Biochemist: The target is bacterial thioredoxin: MEVKVHDGNFETEVLDASIPVLVDFYADWCGPCKMMAPAIGELAEEYEGRVKVCKCNVDESMNTAMRYRVQSIPMLCIFKNGEVVFSTVGVTGKEELAARMDAAL

The starting minibinder is: DSLSDEIKRLKRTYSRLYKSIQSWIKEKIKEAEDDGDDDAVEALREMAQESLRLFMEIMFELDALEN

This is the structural model for those sequences.
């Protein structure tokens, strides 16, 4: 359910989306990012059709990472109408993310 | 202008260096995981995080100089 985004498709998949988008900024070396992955996968299923869930590997998408000032991961952003309406750095619980996703609807 | 062109070249150079560093660290993490060396894995992950932070600081400073 999660969509992998990168420098080449970020605009189309995230900025041009007609529903809110949660973007998970991660890297393969990030242990806490891997620990959060199951909860983010659950949210992708629960919000299917209402909030799009994307993931972006910062080591493979440097221009995007720079644009959104991703200096530390895990970092999560919620986009609505092409704008960031929520961002957080560090491990964030499933319930808090769900509340923020609900607020973006 | 000429300064802007030089800044763009530096950005490209540091981006290539960063990618090489992160690729090397990722390779070393895999080796450490295969060896069961949890302390090395953690140290390498911290290096990767610090490398990301430093790289972004450098890129932000180059952006400020360009503008």
């Amino acid at each position: 359910m999660e969509v992998k985004v990168h420098d080449g498709n970020f605009e189309t998949e995230v900025l041009d989306a007609s529903i809110p988008v949660l973007v998970d900024f991660y890297a393969d070396w990030c242990g806490p990012c891997k620990m959060m992955a199951p909860a983010i996968g659950e949210l992708a299923e629960e919000y299917e059709g209402r909030v799009k869930v994307c993931k972006c590997n910062v080591d493979e998408s440097m221009n995007t990472a720079m644009r959104y000032r991703v200096q530390s991961i895990p970092m999560l952003c919620i986009f609505k109408n092409g704008e960031v309406v929520f961002s957080t750095v560090g491990v964030t619980g499933k319930e808090e993310l769900a509340a923020r996703m609900d607020a973006a609807l | 202008d000429s300064l802007s062109d030089e800044i763009k070249r530096l950005k490209r150079t540091y981006s290539r260096l960063y990618k090489s560093i992160q690729s090397w660290i990722k390779e070393k993490i895999k080796e450490a995981e295969d060896d069961g060396d949890d302390d090395a894995v953690e140290a390498l992950r911290e290096m990767a995080q610090e490398s990301l932070r430093l790289f972004m600081e450098i890129m932000f400073e180059l952006d400020a100089l360009e503008n």

Structural biologist: All structures and binding effects here are model predictions, and experiments could show something different.

Biochemist: The first candidate is K19S, in the binder's first helix, where the lysine rests against the target's M62. What happens?

Structural biologist: Predicted binding is about the same. Serine only grazes that methionine, so the lysine's contact probably contributes little.

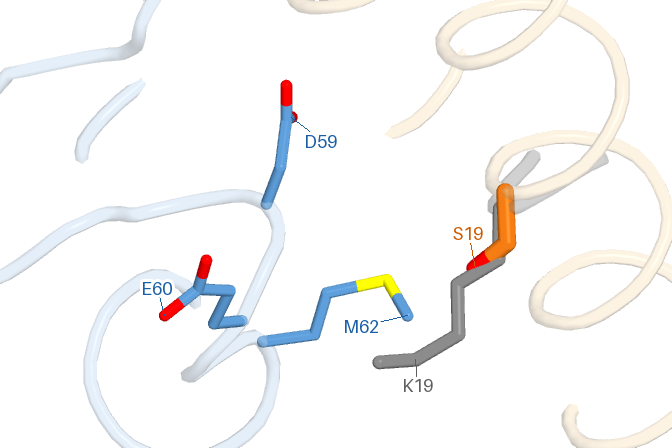
K19S near the target's D59, E60 and M62, with the old side chain gray, the new one orange and target residues blue. Here and below, any dashes link polar atoms that lie close in one sampled model; the text counts only contacts that most of the models share.

Biochemist: What about L52R with F55V, in the second helix? The leucine touches the target's W29, Q71 and I73, and the phenylalanine its M62.

Structural biologist: This candidate is predicted to bind far more weakly, with no reliable placement on the target. Putting a charge into a largely nonpolar contact and shrinking its neighbor could both be costly.

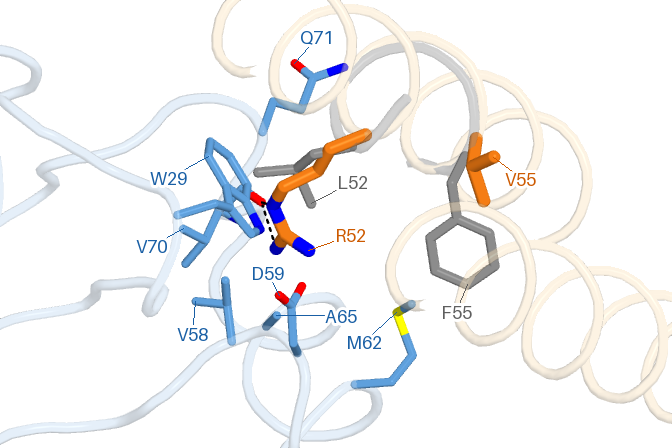
L52R and F55V beside the target's W29, M62 and Q71.

Biochemist: And A48V alone? This second-helix alanine sits against the target's W29.

Structural biologist: Much weaker binding is predicted. Valine still touches the tryptophan, but the binder's K26 loses its salt bridge to the target's D28, and binder Q22 replaces Y18 in hydrogen bonding to target D59. The branched side chain may nudge the binder out of position.

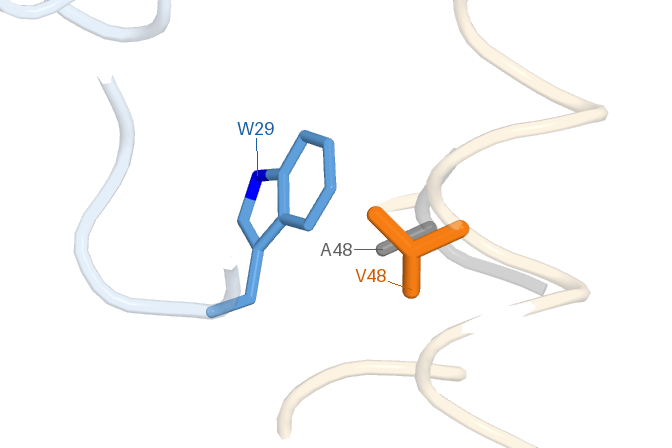
A48V against the target's W29.

Biochemist: Suppose I29E, in the first helix, accompanies A48R. Both original residues contact the target's W29.

Structural biologist: The pair is predicted to bind far more weakly, and no convincing bound arrangement emerges. Charged groups are probably poor substitutes for nonpolar ones around that ring, though either change could be responsible.

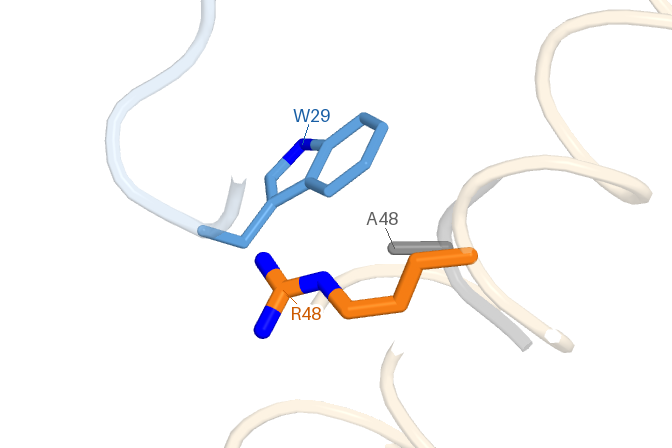
A48R beside the target's W29.

Biochemist: Next come Y18M, K19M and Q22R. The tyrosine hydrogen bonds to the target's D59 and touches M62, the lysine touches M62, and the glutamine touches D59.

Structural biologist: Together they are predicted to bind more weakly. Arginine forms a salt bridge with the target's D59, but neither methionine keeps a steady contact. Since K19S makes little difference, losing the tyrosine is a plausible cause, though it is not isolated.

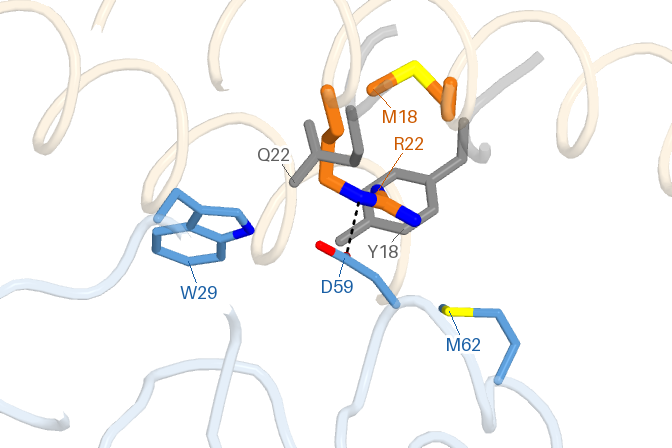
Q22R and Y18M near the target's D59 and M62.

Biochemist: How about R45Q, in the second helix? The arginine hydrogen bonds to the backbone of the target's W29, touches G31 and lies near K34.

Structural biologist: It is predicted to bind more tightly and becomes the incumbent. Glutamine only brushes the target's W29 and G31. Removing a positive charge near the target's positive K34 probably outweighs the lost hydrogen bond.

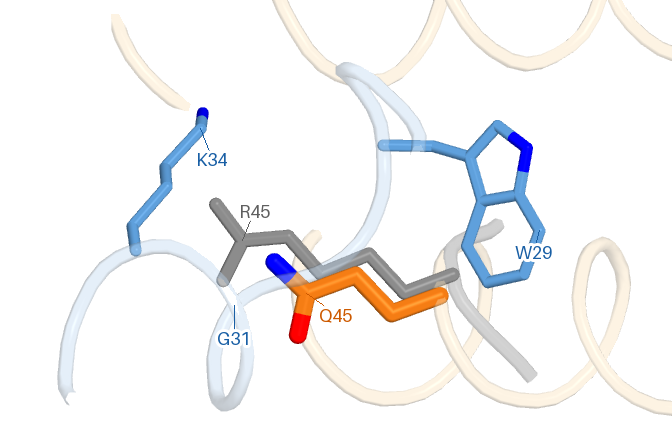
R45Q near the target's W29, G31 and K34.

Biochemist: On that incumbent, what do I29M and E57W do? The isoleucine meets the target's W29, while the glutamate, in the second helix, skims its Q71.

Structural biologist: The prediction is weaker binding. Both replacements keep similar contacts, and binder Q45 even gains a hydrogen bond to the backbone of target G31, so the contacts do not explain the loss.

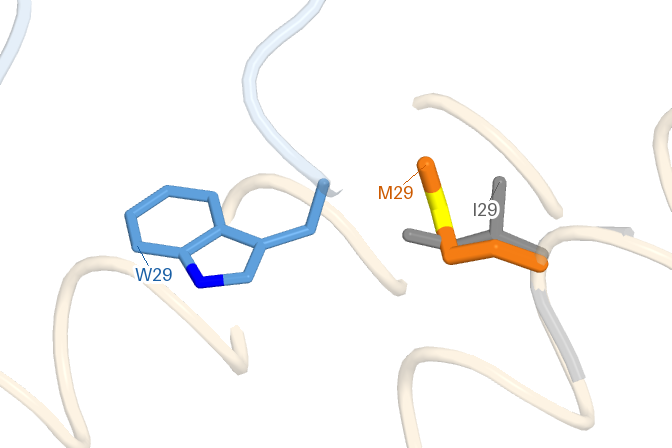
I29M against the target's W29.

Biochemist: Consider Q45N, A48R and E57Y. The glutamine brushes the target's W29 and G31, the alanine sits against W29, and the glutamate skims Q71.

Structural biologist: This combination is predicted to bind much more weakly, and its position on the target is uncertain. A48R again accompanies a large loss, suggesting crowding at the tryptophan, but it never appears alone.

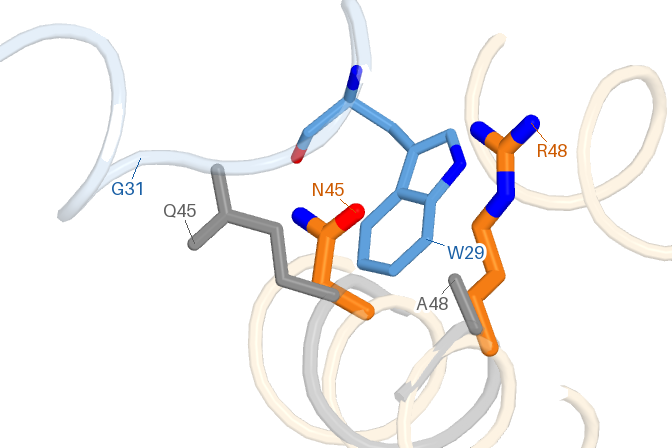
A48R and Q45N near the target's W29 and G31.

Biochemist: And K26Q, A48Y and E57K? The first-helix lysine forms a salt bridge with the target's D28, the alanine adjoins W29, and the glutamate skims Q71.

Structural biologist: They are predicted to bind far more weakly. Glutamine hydrogen bonds to the target's W29 instead of pairing with D28, and the new lysine still only skims Q71. Tyrosine reaches the target's A27, D59 and I73, hydrogen bonding to D59, while binder Q49 and L52 lose their packing against the tryptophan. New hydrogen bonds apparently cannot repay that disruption.

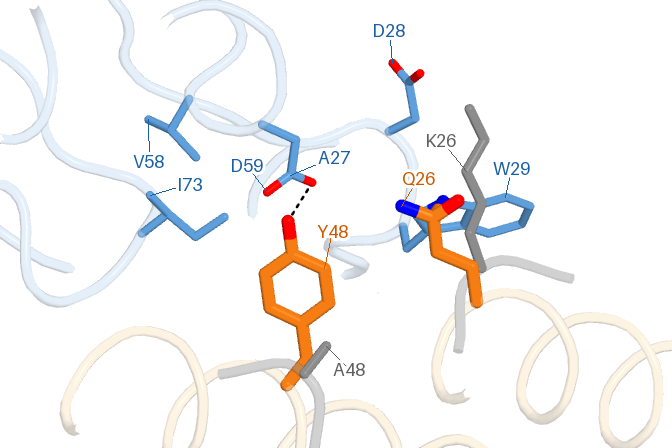
A48Y and K26Q among the target's D28, W29, D59 and I73.

Biochemist: What of L52F with D63E, both in the second helix? The leucine touches the target's W29, Q71 and I73, and the aspartate hardly reaches its M66.

Structural biologist: The pair is predicted to bind more tightly, making a new incumbent. Phenylalanine lies against the target's W29, V58, V70 and Q71, perhaps filling that space better. The longer glutamate leans on the target's M66 and forms a salt bridge with R69. Either or both could explain the gain.

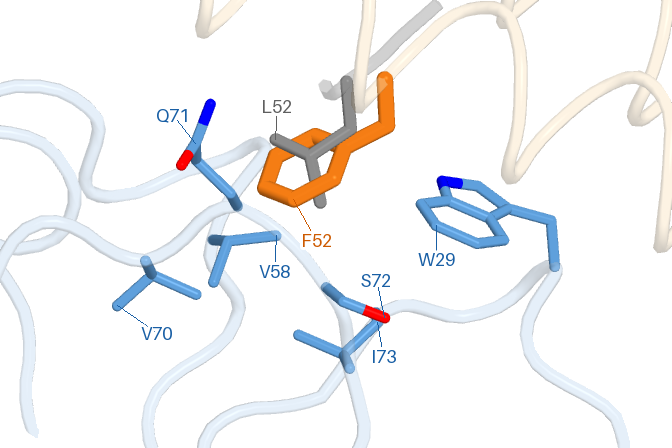
L52F among the target's W29, V58, V70 and Q71.

Biochemist: Does M59L matter? That second-helix methionine contacts the target's M66.

Structural biologist: Predicted binding is essentially unchanged, so the incumbent stays. Leucine touches the target's M62 as well as M66, and either nonpolar side chain seems adequate.

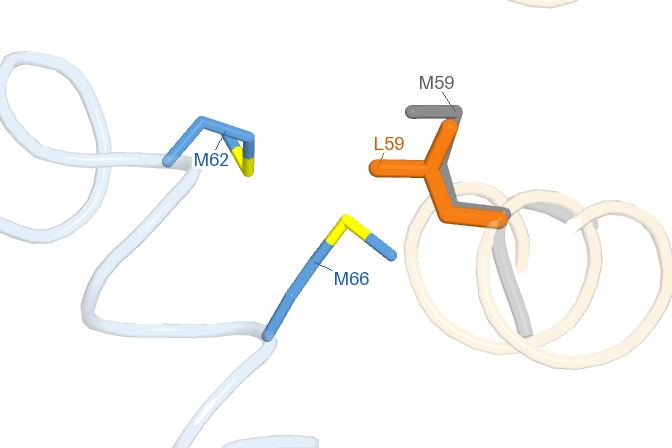
M59L beside the target's M62 and M66.

Biochemist: What if M59L comes with F52Y, where phenylalanine meets the target's W29, V58, V70 and Q71?

Structural biologist: Again the predicted binding is about level, and neither change is kept. Leucine behaves as before, while tyrosine preserves the ring's contacts and hydrogen bonds to the backbone of the target's V70. That bond may merely offset the cost of taking a hydroxyl out of water.

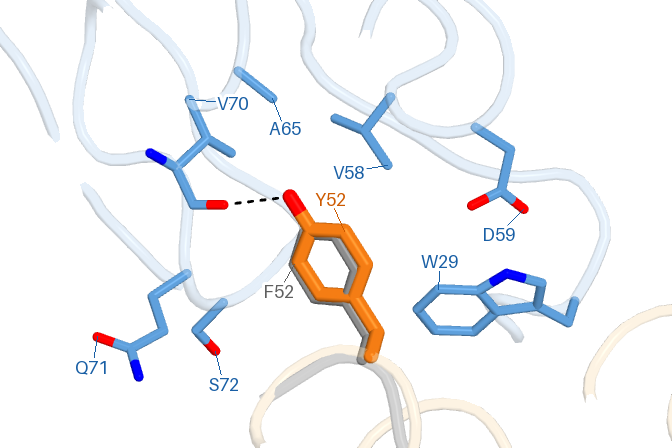
F52Y near the target's W29, V58, V70 and Q71.

Biochemist: Take Q45M, F52M and F60M, all in the second helix. Q45 brushes the target's W29 and G31, F52 has those same ring contacts, and F60 lies against the target's M66, R69 and Q71.

Structural biologist: This candidate is predicted to bind far more weakly. Binder M45 touches the target's G31, but M52 loses the target's V58 and V70 while picking up S72 and I73, and M60 loses the target's M66. Flexible chains may fill these spaces less well than rings, though the blame cannot be divided.

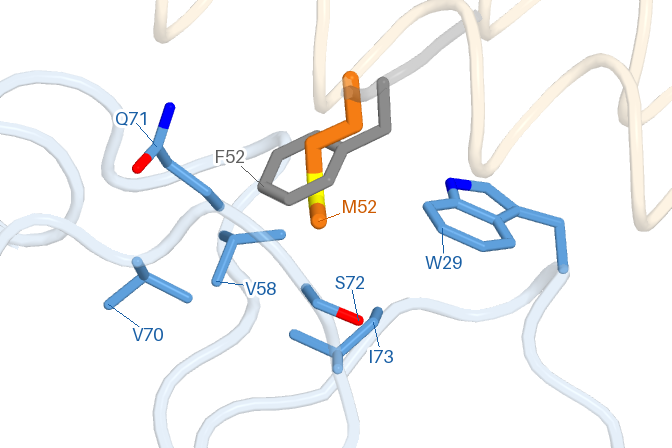
F52M among the target's W29, V58, V70, S72 and I73.

Biochemist: And M56L? This second-helix methionine contacts the target's M62, A65, M66 and Q71.

Structural biologist: That change alone is predicted to make binding much weaker. Of those partners, leucine retains only Q71. Shorter and branched, it probably cannot reach into the nonpolar patch as methionine does.

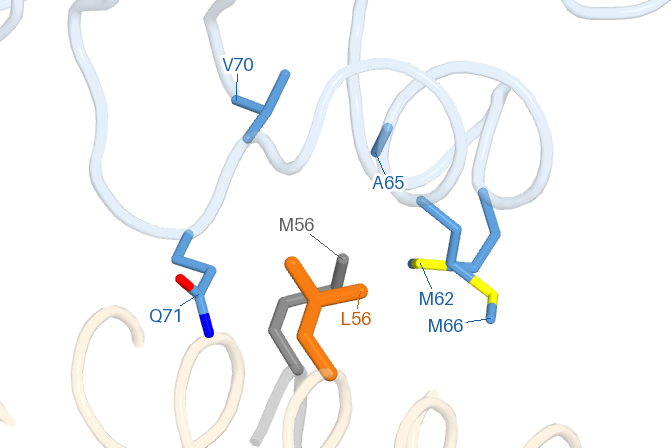
M56L facing the target's M62, A65, M66 and Q71.

Biochemist: What about D1G, F52Y and R53E? The aspartate, at the binder's tip, has no steady target contact. The phenylalanine meets the target's W29, V58, V70 and Q71, and the neighboring arginine grazes Q71 and S72.

Structural biologist: The candidate is predicted to bind more tightly and takes over as incumbent. Glycine stays clear of the target, and tyrosine again hydrogen bonds to the backbone of target V70. Glutamate and binder Q49 both gain hydrogen bonds to the target's S72. Since F52Y shows no benefit alongside M59L, R53E is the likeliest contributor, but it is not isolated.

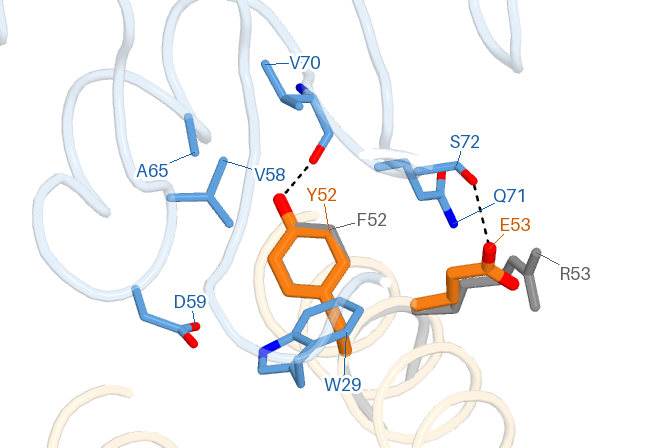
F52Y and R53E near the target's W29, V70, Q71 and S72.

Biochemist: How does A48H fare, replacing the alanine against the target's W29?

Structural biologist: It is predicted to bind more weakly. Histidine touches and hydrogen bonds to the tryptophan, but binder K26 loses its hold on the target's D28 and W29, and binder Q22 replaces Y18 in bonding to target D59. As with valine, extra bulk seems to unsettle the first helix's contacts.

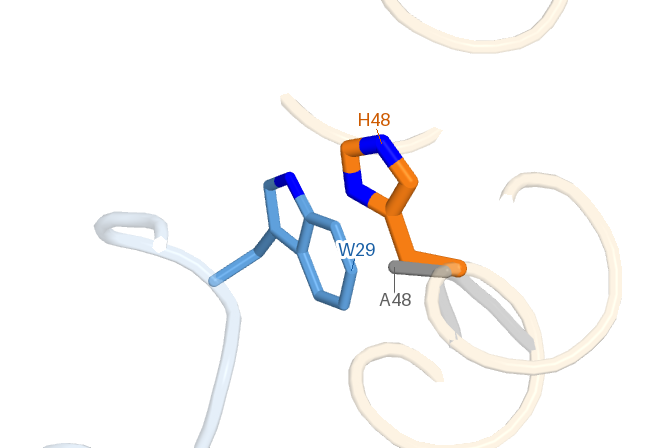
A48H against the target's W29.

Biochemist: Which design is best overall?

Structural biologist: The incumbent carrying D1G, R45Q, L52Y, R53E and D63E, predicted to bind far more tightly than the start, with a confidently modelled interface: GSLSDEIKRLKRTYSRLYKSIQSWIKEKIKEAEDDGDDDAVEALQEMAQESYELFMEIMFELEALEN

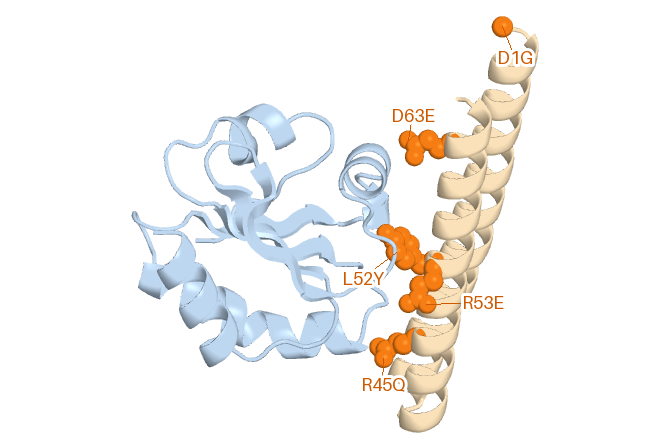
The final complex, with the target pale blue, the binder pale orange and side chains that differ from the start as orange spheres.

Biochemist: So what does this target want from a binder?

Structural biologist: The predictions favor a close fit around the target's W29, supplied by binder I29, Q49, a small alanine at 48 and an aromatic ring at 52, either phenylalanine or tyrosine. Against the target's M62, A65 and M66, they favor methionine at binder position 56, supported by F55, F60 and either methionine or leucine at 59.

Around that core, the favored design pairs binder Y18 with target D59, K26 with D28, E53 with S72 and E63 with R69, although none of these pairings is tested alone. Binder position 45 does better with neutral glutamine than with arginine near the target's K34, while position 19 tolerates serine.

The predictions argue against enlarging binder residue 48, putting leucine at 56 and, less certainly, placing charges against the tryptophan or trading the aromatic rings for smaller or more flexible side chains. An added hydrogen bond does not appear to be worth disturbing that fit.